Substitutions in an antibody against an SCP2 domain-containing protein

The target, an SCP2 domain-containing protein from Bacillaceae: MNVTLLQNGTRLNIARGYLSMVAVDNFLKRINHQPVVRILVPNEPVTVLIRNRKDACYLIFSKDKVEFIKEYNGEIDCELSGEEKMIQSILDGKIRLQEAIKLRHVQIECNYRTMLLLESFFWLQRVEG

The starting antibody Fv, numbered sequentially along each chain: VH: QVQLVQSGAEVKKPGSSVKVSCKASGGSSDSFTLSWVRQAPGQGLEWMGSINRVLGVANYAQKFQGRVTITADESTSTAYMELSSLRSEDTAVYYCARNYNRRTDHWGQGTLVTVSS VL: DIQMTQSPSSVSASVGDRVTITCRASQGIGFFLNWYQQKPGKAPKLLIYAASKLQSGVPSRFSGSGSGTDFTLTISSLQPEDFATYYCQQKGITSTFGQGTKVEIK

Structure prediction before any mutation:
Amino acid sequence: MNVTLLQNGTRLNIARGYLSMVAVDNFLKRINHQPVVRILVPNEPVTVLIRNRKDACYLIFSKDKVEFIKEYNGEIDCELSGEEKMIQSILDGKIRLQEAIKLRHVQIECNYRTMLLLESFFWLQRVEG
Amino acid sequence: QVQLVQSGAEVKKPGSSVKVSCKASGGSSDSFTLSWVRQAPGQGLEWMGSINRVLGVANYAQKFQGRVTITADESTSTAYMELSSLRSEDTAVYYCARNYNRRTDHWGQGTLVTVSS
Amino acid sequence: DIQMTQSPSSVSASVGDRVTITCRASQGIGFFLNWYQQKPGKAPKLLIYAASKLQSGVPSRFSGSGSGTDFTLTISSLQPEDFATYYCQQKGITSTFGQGTKVEIK
Repeated sequence: MNVTLLQNGTRLNIARGYLSMVAVDNFLKRINHQPVVRILVPNEPVTVLIRNRKDACYLIFSKDKVEFIKEYNGEIDCELSGEEKMIQSILDGKIRLQEAIKLRHVQIECNYRTMLLLESFFWLQRVEG
Repeated sequence: QVQLVQSGAEVKKPGSSVKVSCKASGGSSDSFTLSWVRQAPGQGLEWMGSINRVLGVANYAQKFQGRVTITADESTSTAYMELSSLRSEDTAVYYCARNYNRRTDHWGQGTLVTVSS
Repeated sequence: DIQMTQSPSSVSASVGDRVTITCRASQGIGFFLNWYQQKPGKAPKLLIYAASKLQSGVPSRFSGSGSGTDFTLTISSLQPEDFATYYCQQKGITSTFGQGTKVEIK
């Protein structure tokens, strides 16, 4: 369920805890308009757990769509941990995933080929480029 | 098959350091994360930290932060764990272990480190 | 750091008995829990990953269940070779093991 609530003057995208719903919506719009990303997705979905100390969400790359969900109880391919601003910079293609890891802005657990695939997914979302 | 071969047993004095090596061989997925886990005599398993061998980035358990350094040399497919300021309670078998997709599926043979005066 | 608490610390059981070992995490860990078997003088062996998935080559008498904070390893019919110590592990970017459960065959 996508929880994007406009309040009595208050946005509730922060109320989902970790990532803002506006940033998620913008990322999803960009990536779902990139058919080359879906061509690169393997037959099985690629699932990324994105978390900080207290909150988590899941980014799922499938042949037919890319989505963010809050609850997921299946296997994951990658765990990516970091603060919201740095995760957003990765999603926006403002920093390469490997660079963010080397600079210790984020932490990751996955095999190398999955990391390279995810970097391609995130980097191809660059605005202007 | 992936194999992990560790350096031999060591006897150390309190206050010194030890560096244990772990050489990985086999398997085309050598870009995995390698962990170090220790076990004191008669005690349970204790995770110390891990390293992404391709990027050279390590993560540590809070208990060992500041005393343990985990490194890797890709040219020799060897990882290292160095524990400093040794105490008698650091006497343990030290294992390296391969992590892949959230599981630790291959373990080295273990290295006994004995800390005594 | 996440704390992992196993129960019981030890169990004495006969061949053929059903043995249940529990593991509780200090905070939610989803399904990211593994179970290991360790025999004296040997490195641990992976039994169960992702809470409930059986590692290749592990007998089907071993099963795992649970999610969130509460997890269970079950040996449906204990065999003589199952004498060992069992550990749970939460596994992510960092990791924590439970303190272990020793299973003794009467």

All structures and outcomes here are computed predictions, and none has been tested by experiment.

1. Heavy-chain L55F + light-chain F32W leaves predicted binding about unchanged. Heavy-chain Phe55 keeps the leucine's contacts with target Ile101, Lys102 and Met115 and adds Gln98. As the pose shifts, the larger light-chain Trp32 trades target Ile76 for Leu49, Arg51, Ala56 and a hydrogen bond to the Arg53 backbone. Gains and losses seem to cancel, and the starting design is kept.

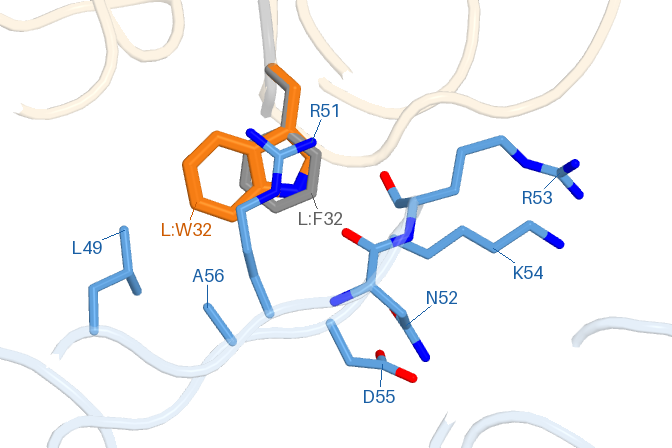
Light-chain F32W, with the old side chain (gray) overlaid on the pose of the new (orange), beside target Leu49 and Arg51 to Ala56 (blue). Here and below, any dashes link polar atoms that lie close in one sampled model; the text follows the consensus of the predictions, so the two can differ.

2. Heavy-chain S29F + A58P is predicted to improve binding, and both substitutions are carried forward. Position 29 in CDR-H1 has no lasting target contact either way, and position 58 in CDR-H2 keeps its backbone hydrogen bond to target Arg104. The benefit may be indirect: heavy-chain Asp30 gains a backbone-to-backbone hydrogen bond with target Tyr112, and heavy-chain Phe32 reaches target Met115.

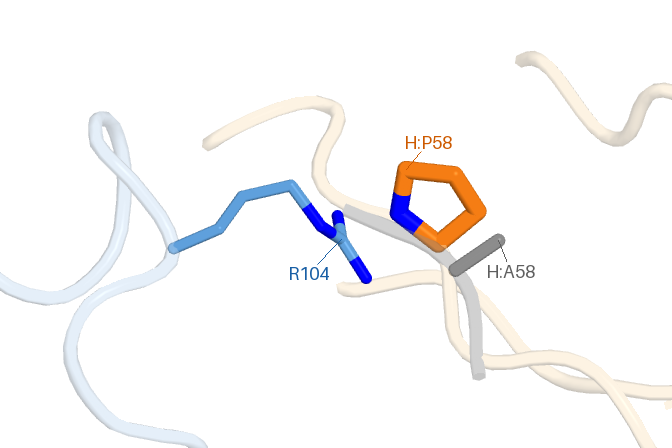
Heavy-chain A58P beside target Arg104.

3. Heavy-chain T33W + L55K comes out far behind the best design so far in the prediction and is dropped. Thr33 had hydrogen-bonded to target Glu109, while Leu55 lay against target Gln98 and Ile101. The variant cannot be placed reliably, so crowding by tryptophan and a charge against nonpolar Ile101 are only possible explanations.

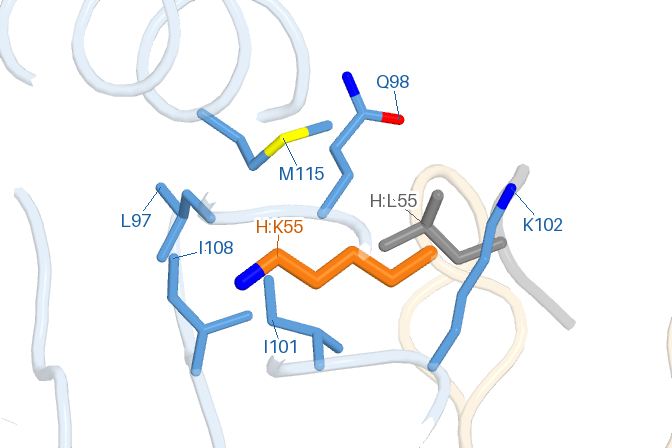
Heavy-chain L55K, overlaid on the earlier pose, near target Gln98, Ile101 and Met115.

4. With heavy-chain P58L + light-chain K53R, predicted binding is greatly reduced, and neither is kept. The proline's backbone had bonded to target Arg104, and the CDR-L2 lysine had formed a salt bridge with target Glu75. Both replacements could in principle do the same, and with no dependable pose the contacts leave the loss unexplained.

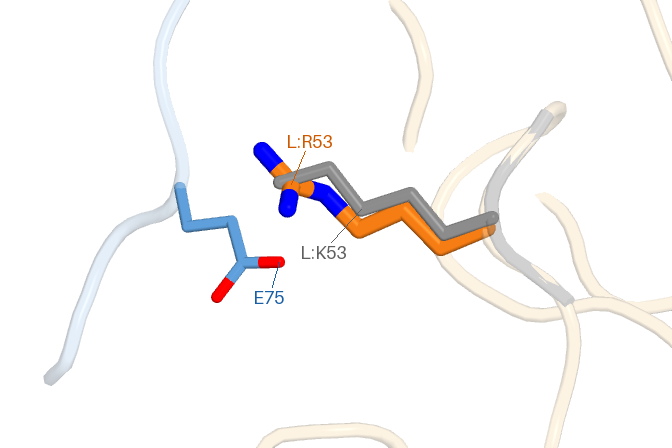
Light-chain K53R, overlaid on the earlier pose, near target Glu75.

5. Heavy-chain T33E + light-chain F31M weakens the modelled interaction and is set aside. Light-chain Met31 touches target Asn73 just as the phenylalanine did. Heavy-chain Glu33, however, replaces a hydrogen bond to target Glu109 with a nearby negative charge, making repulsion a likely cause. The backbone bond between heavy-chain Asp30 and target Tyr112 also disappears.

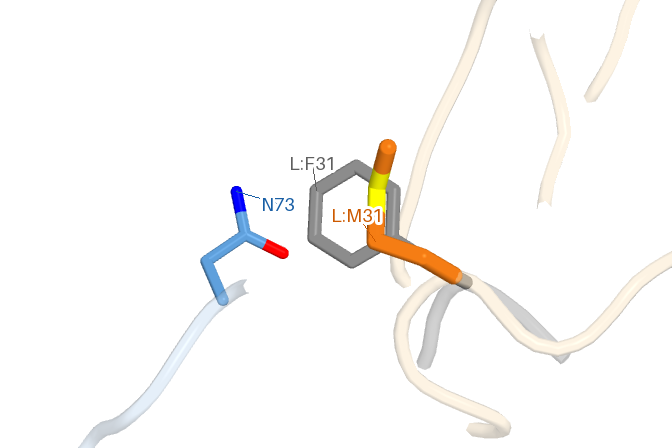
Light-chain F31M beside target Asn73.

6. Heavy-chain F32Y + P58A is predicted to impair binding, so Phe32 and Pro58 stay. Tyr32 retains the ring's contacts with target Asn111, Tyr112 and Met115, and adds packing and a hydrogen bond at Cys110. Ala58 still bonds to target Arg104. Heavy-chain Tyr100 loses target Asn111, but the contacts do not clearly explain the decline.

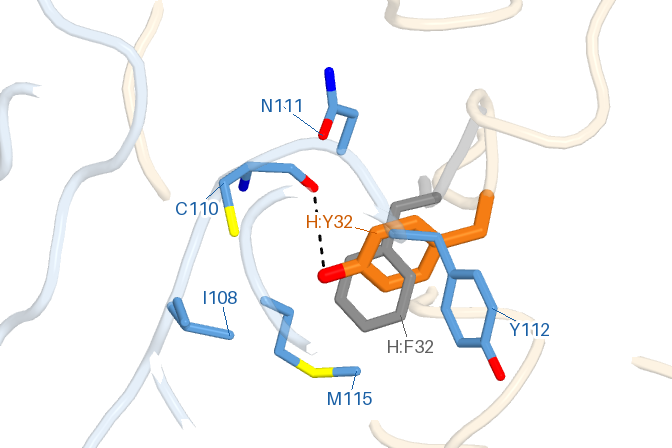
Heavy-chain F32Y among target Cys110, Asn111, Tyr112 and Met115.

7. With heavy-chain P58I + N59A, the modelled interaction gets much weaker, and the pair is discarded. Alanine cannot make the side-chain hydrogen bond that Asn59 offered target Gln107, and branched isoleucine may fit poorly near target Arg104. No trustworthy pose emerges to support either idea.

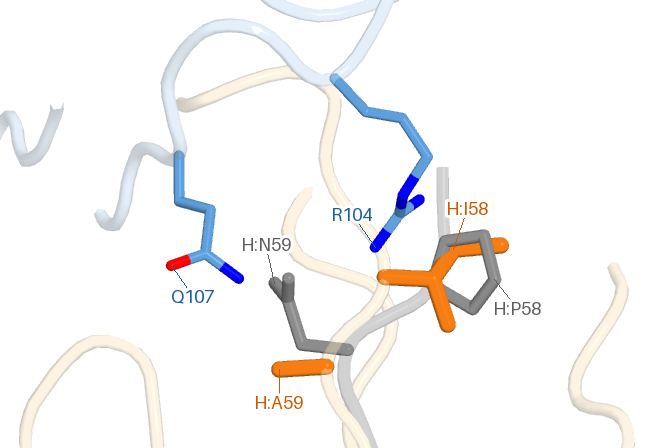
Heavy-chain P58I + N59A, overlaid on the earlier pose, near target Arg104 and Gln107.

8. Heavy-chain D30Y + light-chain I93K sharply reduces predicted binding and is not adopted. Tyrosine gives up the aspartate's salt bridge with target Arg113. In CDR-L3, the isoleucine had rested on target strand residues Glu79, Ser81, Gln107 and Ile108, where a long, charged lysine may pack badly. The variant's placement is uncertain, and neither substitution can be singled out.

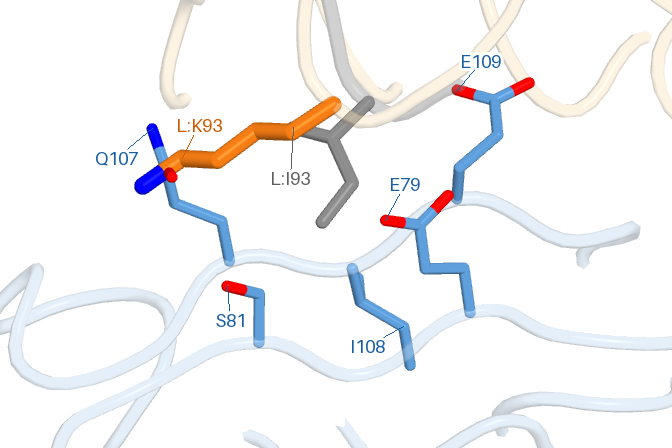
Light-chain I93K, overlaid on the earlier pose, near target Glu79, Ser81 and Gln107.

9. Heavy-chain R102K + light-chain K53V falls far behind in the prediction, and the best design so far stands. The CDR-H3 arginine had touched target Ile76 and paired with Glu79, while the light-chain lysine paired with target Glu75. Valine removes one charge, and lysine lacks arginine's broad hydrogen-bonding group. A poorer match to this acidic patch is plausible, though there is no reliable pose.

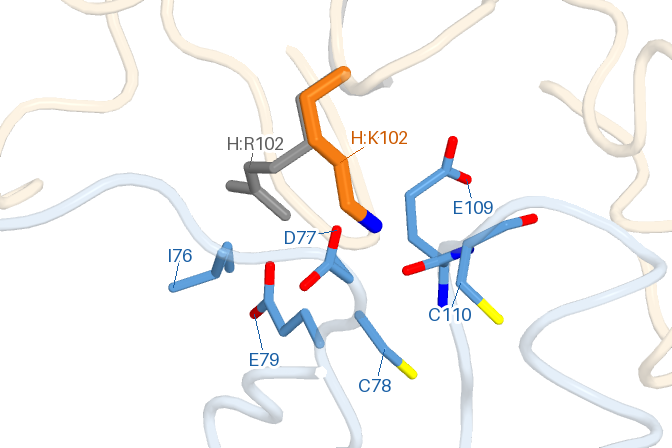
Heavy-chain R102K, overlaid on the earlier pose, near target Ile76, Glu79 and Glu109.

10. Heavy-chain F32L + P58A is predicted to improve binding greatly, giving a new best design so far. Leu32 keeps the contacts with target Asn111, Tyr112 and Met115 and adds Cys110, while Ala58 only grazes target Arg104. Heavy-chain Leu55 also regains target Met115. This variant differs from that of trial 6 only at position 32, which isolates leucine's advantage over tyrosine. A smaller aliphatic side chain probably fits this spot more comfortably.

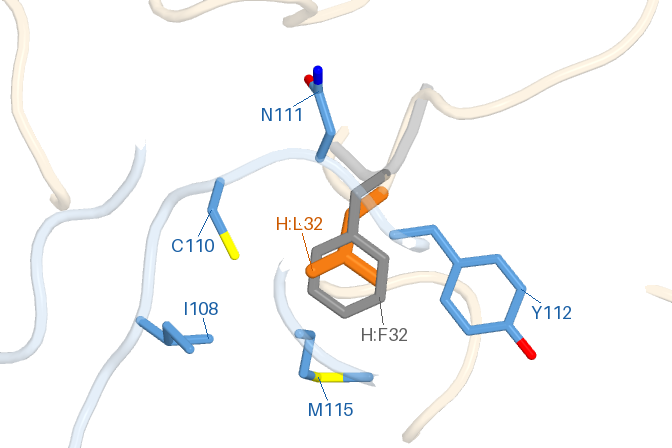
Heavy-chain F32L among target Cys110, Asn111, Tyr112 and Met115.

11. With heavy-chain T33D + Y100K, predicted binding is much reduced, and both are dropped. Asp33 puts a negative charge beside target Glu109, and Lys100 loses the tyrosine's contact with target Asn111. The pose moves, and heavy-chain Asp30 loses its bonds to target Tyr112. As in trial 5, repulsion is a reasonable inference, although neither trial tests the acid alone.

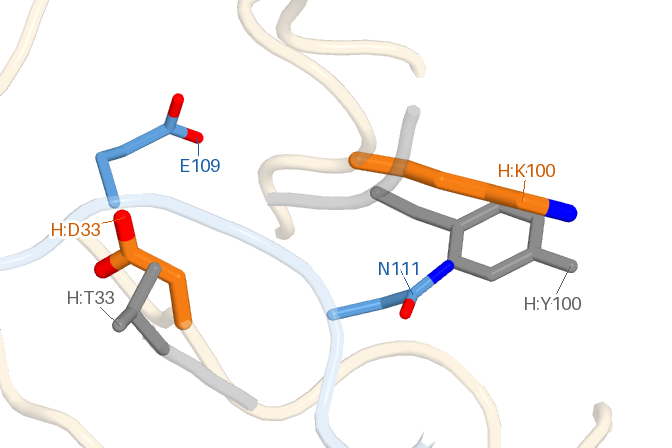
Heavy-chain T33D + Y100K beside target Glu109 and Asn111.

12. Heavy-chain G56D + light-chain I93V strengthens the modelled interaction, and both are carried forward. Heavy-chain Asp56 has no stable contact, where glycine had only brushed target Arg104. The shorter light-chain Val93 touches just target Gln107, and its backbone bond moves there from Glu79. The benefit may lie in a shifted pose: heavy-chain Ser31 gains hydrogen bonds to target Asn111, although heavy-chain Thr33 and Asn59 lose theirs to target Glu109 and Gln107.

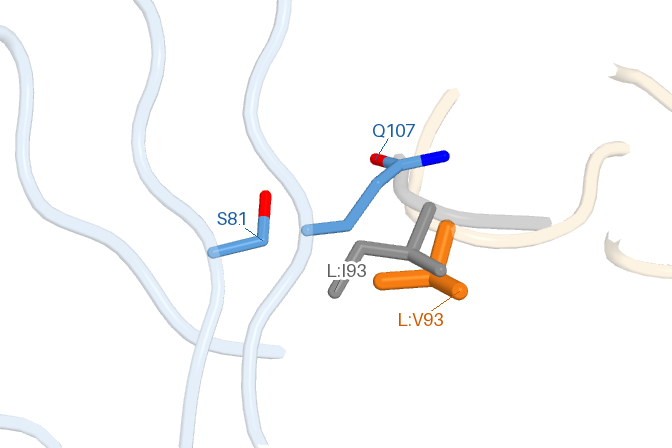
Light-chain I93V, with the old binder overlaid on the new pose, beside target Ser81 and Gln107.

13. Heavy-chain D30Q + Y100I comes out roughly level in the prediction and is not kept. Gln30 loses the salt bridge with target Arg113 but preserves the backbone-to-backbone bond with Tyr112. Ile100 holds on to target Cys110 and lets go of Asn111. The lost contacts appear dispensable here.

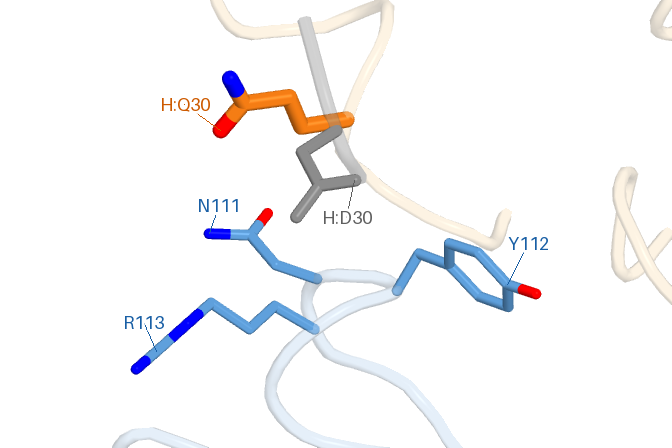
Heavy-chain D30Q beside target Asn111, Tyr112 and Arg113.

14. With heavy-chain D30N + L55F, predicted binding is essentially unchanged, and the best design so far remains. Asn30 likewise gives up target Arg113 while keeping the backbone pairing with Tyr112. Phe55 adds target Lys102 to the leucine's contacts, and as in trial 1 the ring seems tolerated without clear benefit.

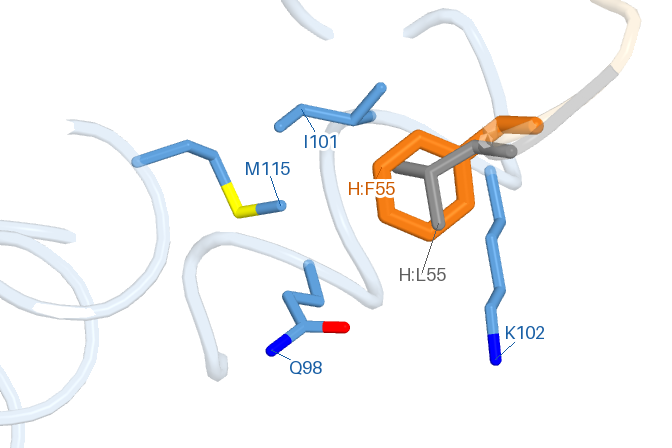
Heavy-chain L55F among target Gln98, Ile101, Lys102 and Met115.

The best design overall comes from trial 12 and is predicted to bind far better than the start. It carries heavy-chain S29F + F32L + G56D and light-chain I93V, with heavy-chain position 58 back at alanine.

Its sequence: VH: QVQLVQSGAEVKKPGSSVKVSCKASGGSFDSLTLSWVRQAPGQGLEWMGSINRVLDVANYAQKFQGRVTITADESTSTAYMELSSLRSEDTAVYYCARNYNRRTDHWGQGTLVTVSS VL: DIQMTQSPSSVSASVGDRVTITCRASQGIGFFLNWYQQKPGKAPKLLIYAASKLQSGVPSRFSGSGSGTDFTLTISSLQPEDFATYYCQQKGVTSTFGQGTKVEIK

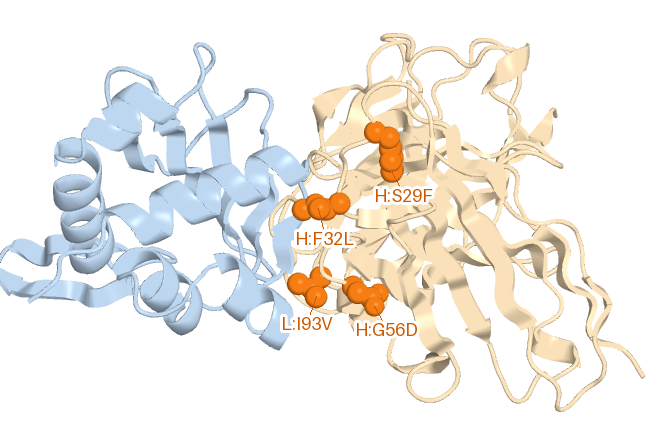
The final complex, with the target pale blue, the binder pale orange and side chains that differ from the start as orange spheres.

The predictions favor a CDR-H1 that lies closely along target Cys110 to Met115. Leucine is the preferred side chain among those tried at heavy-chain 32, with hydrogen bonds from neighboring Ser31 and the backbone of position 30, where Asp, Asn and Gln all seem acceptable. They also favor hydrophobic Leu or Phe at heavy-chain 55 against target Ile101, small neutral Thr at heavy-chain 33 beside target Glu109, and a compact nonpolar residue at light-chain 93. In the final model, heavy-chain Arg102 and light-chain Lys53 hold the target loop from Asn73 to Ile76, while light-chain Lys91 pairs with target Glu79 and Glu109.

The predictions argue most clearly against tyrosine at heavy-chain 32 and an acid at heavy-chain 33. More tentatively, since the substitutions came in pairs, they disfavor lysine at heavy-chain 55 or light-chain 93, large branched residues at heavy-chain 58, and replacing heavy-chain Arg102 or light-chain Lys53.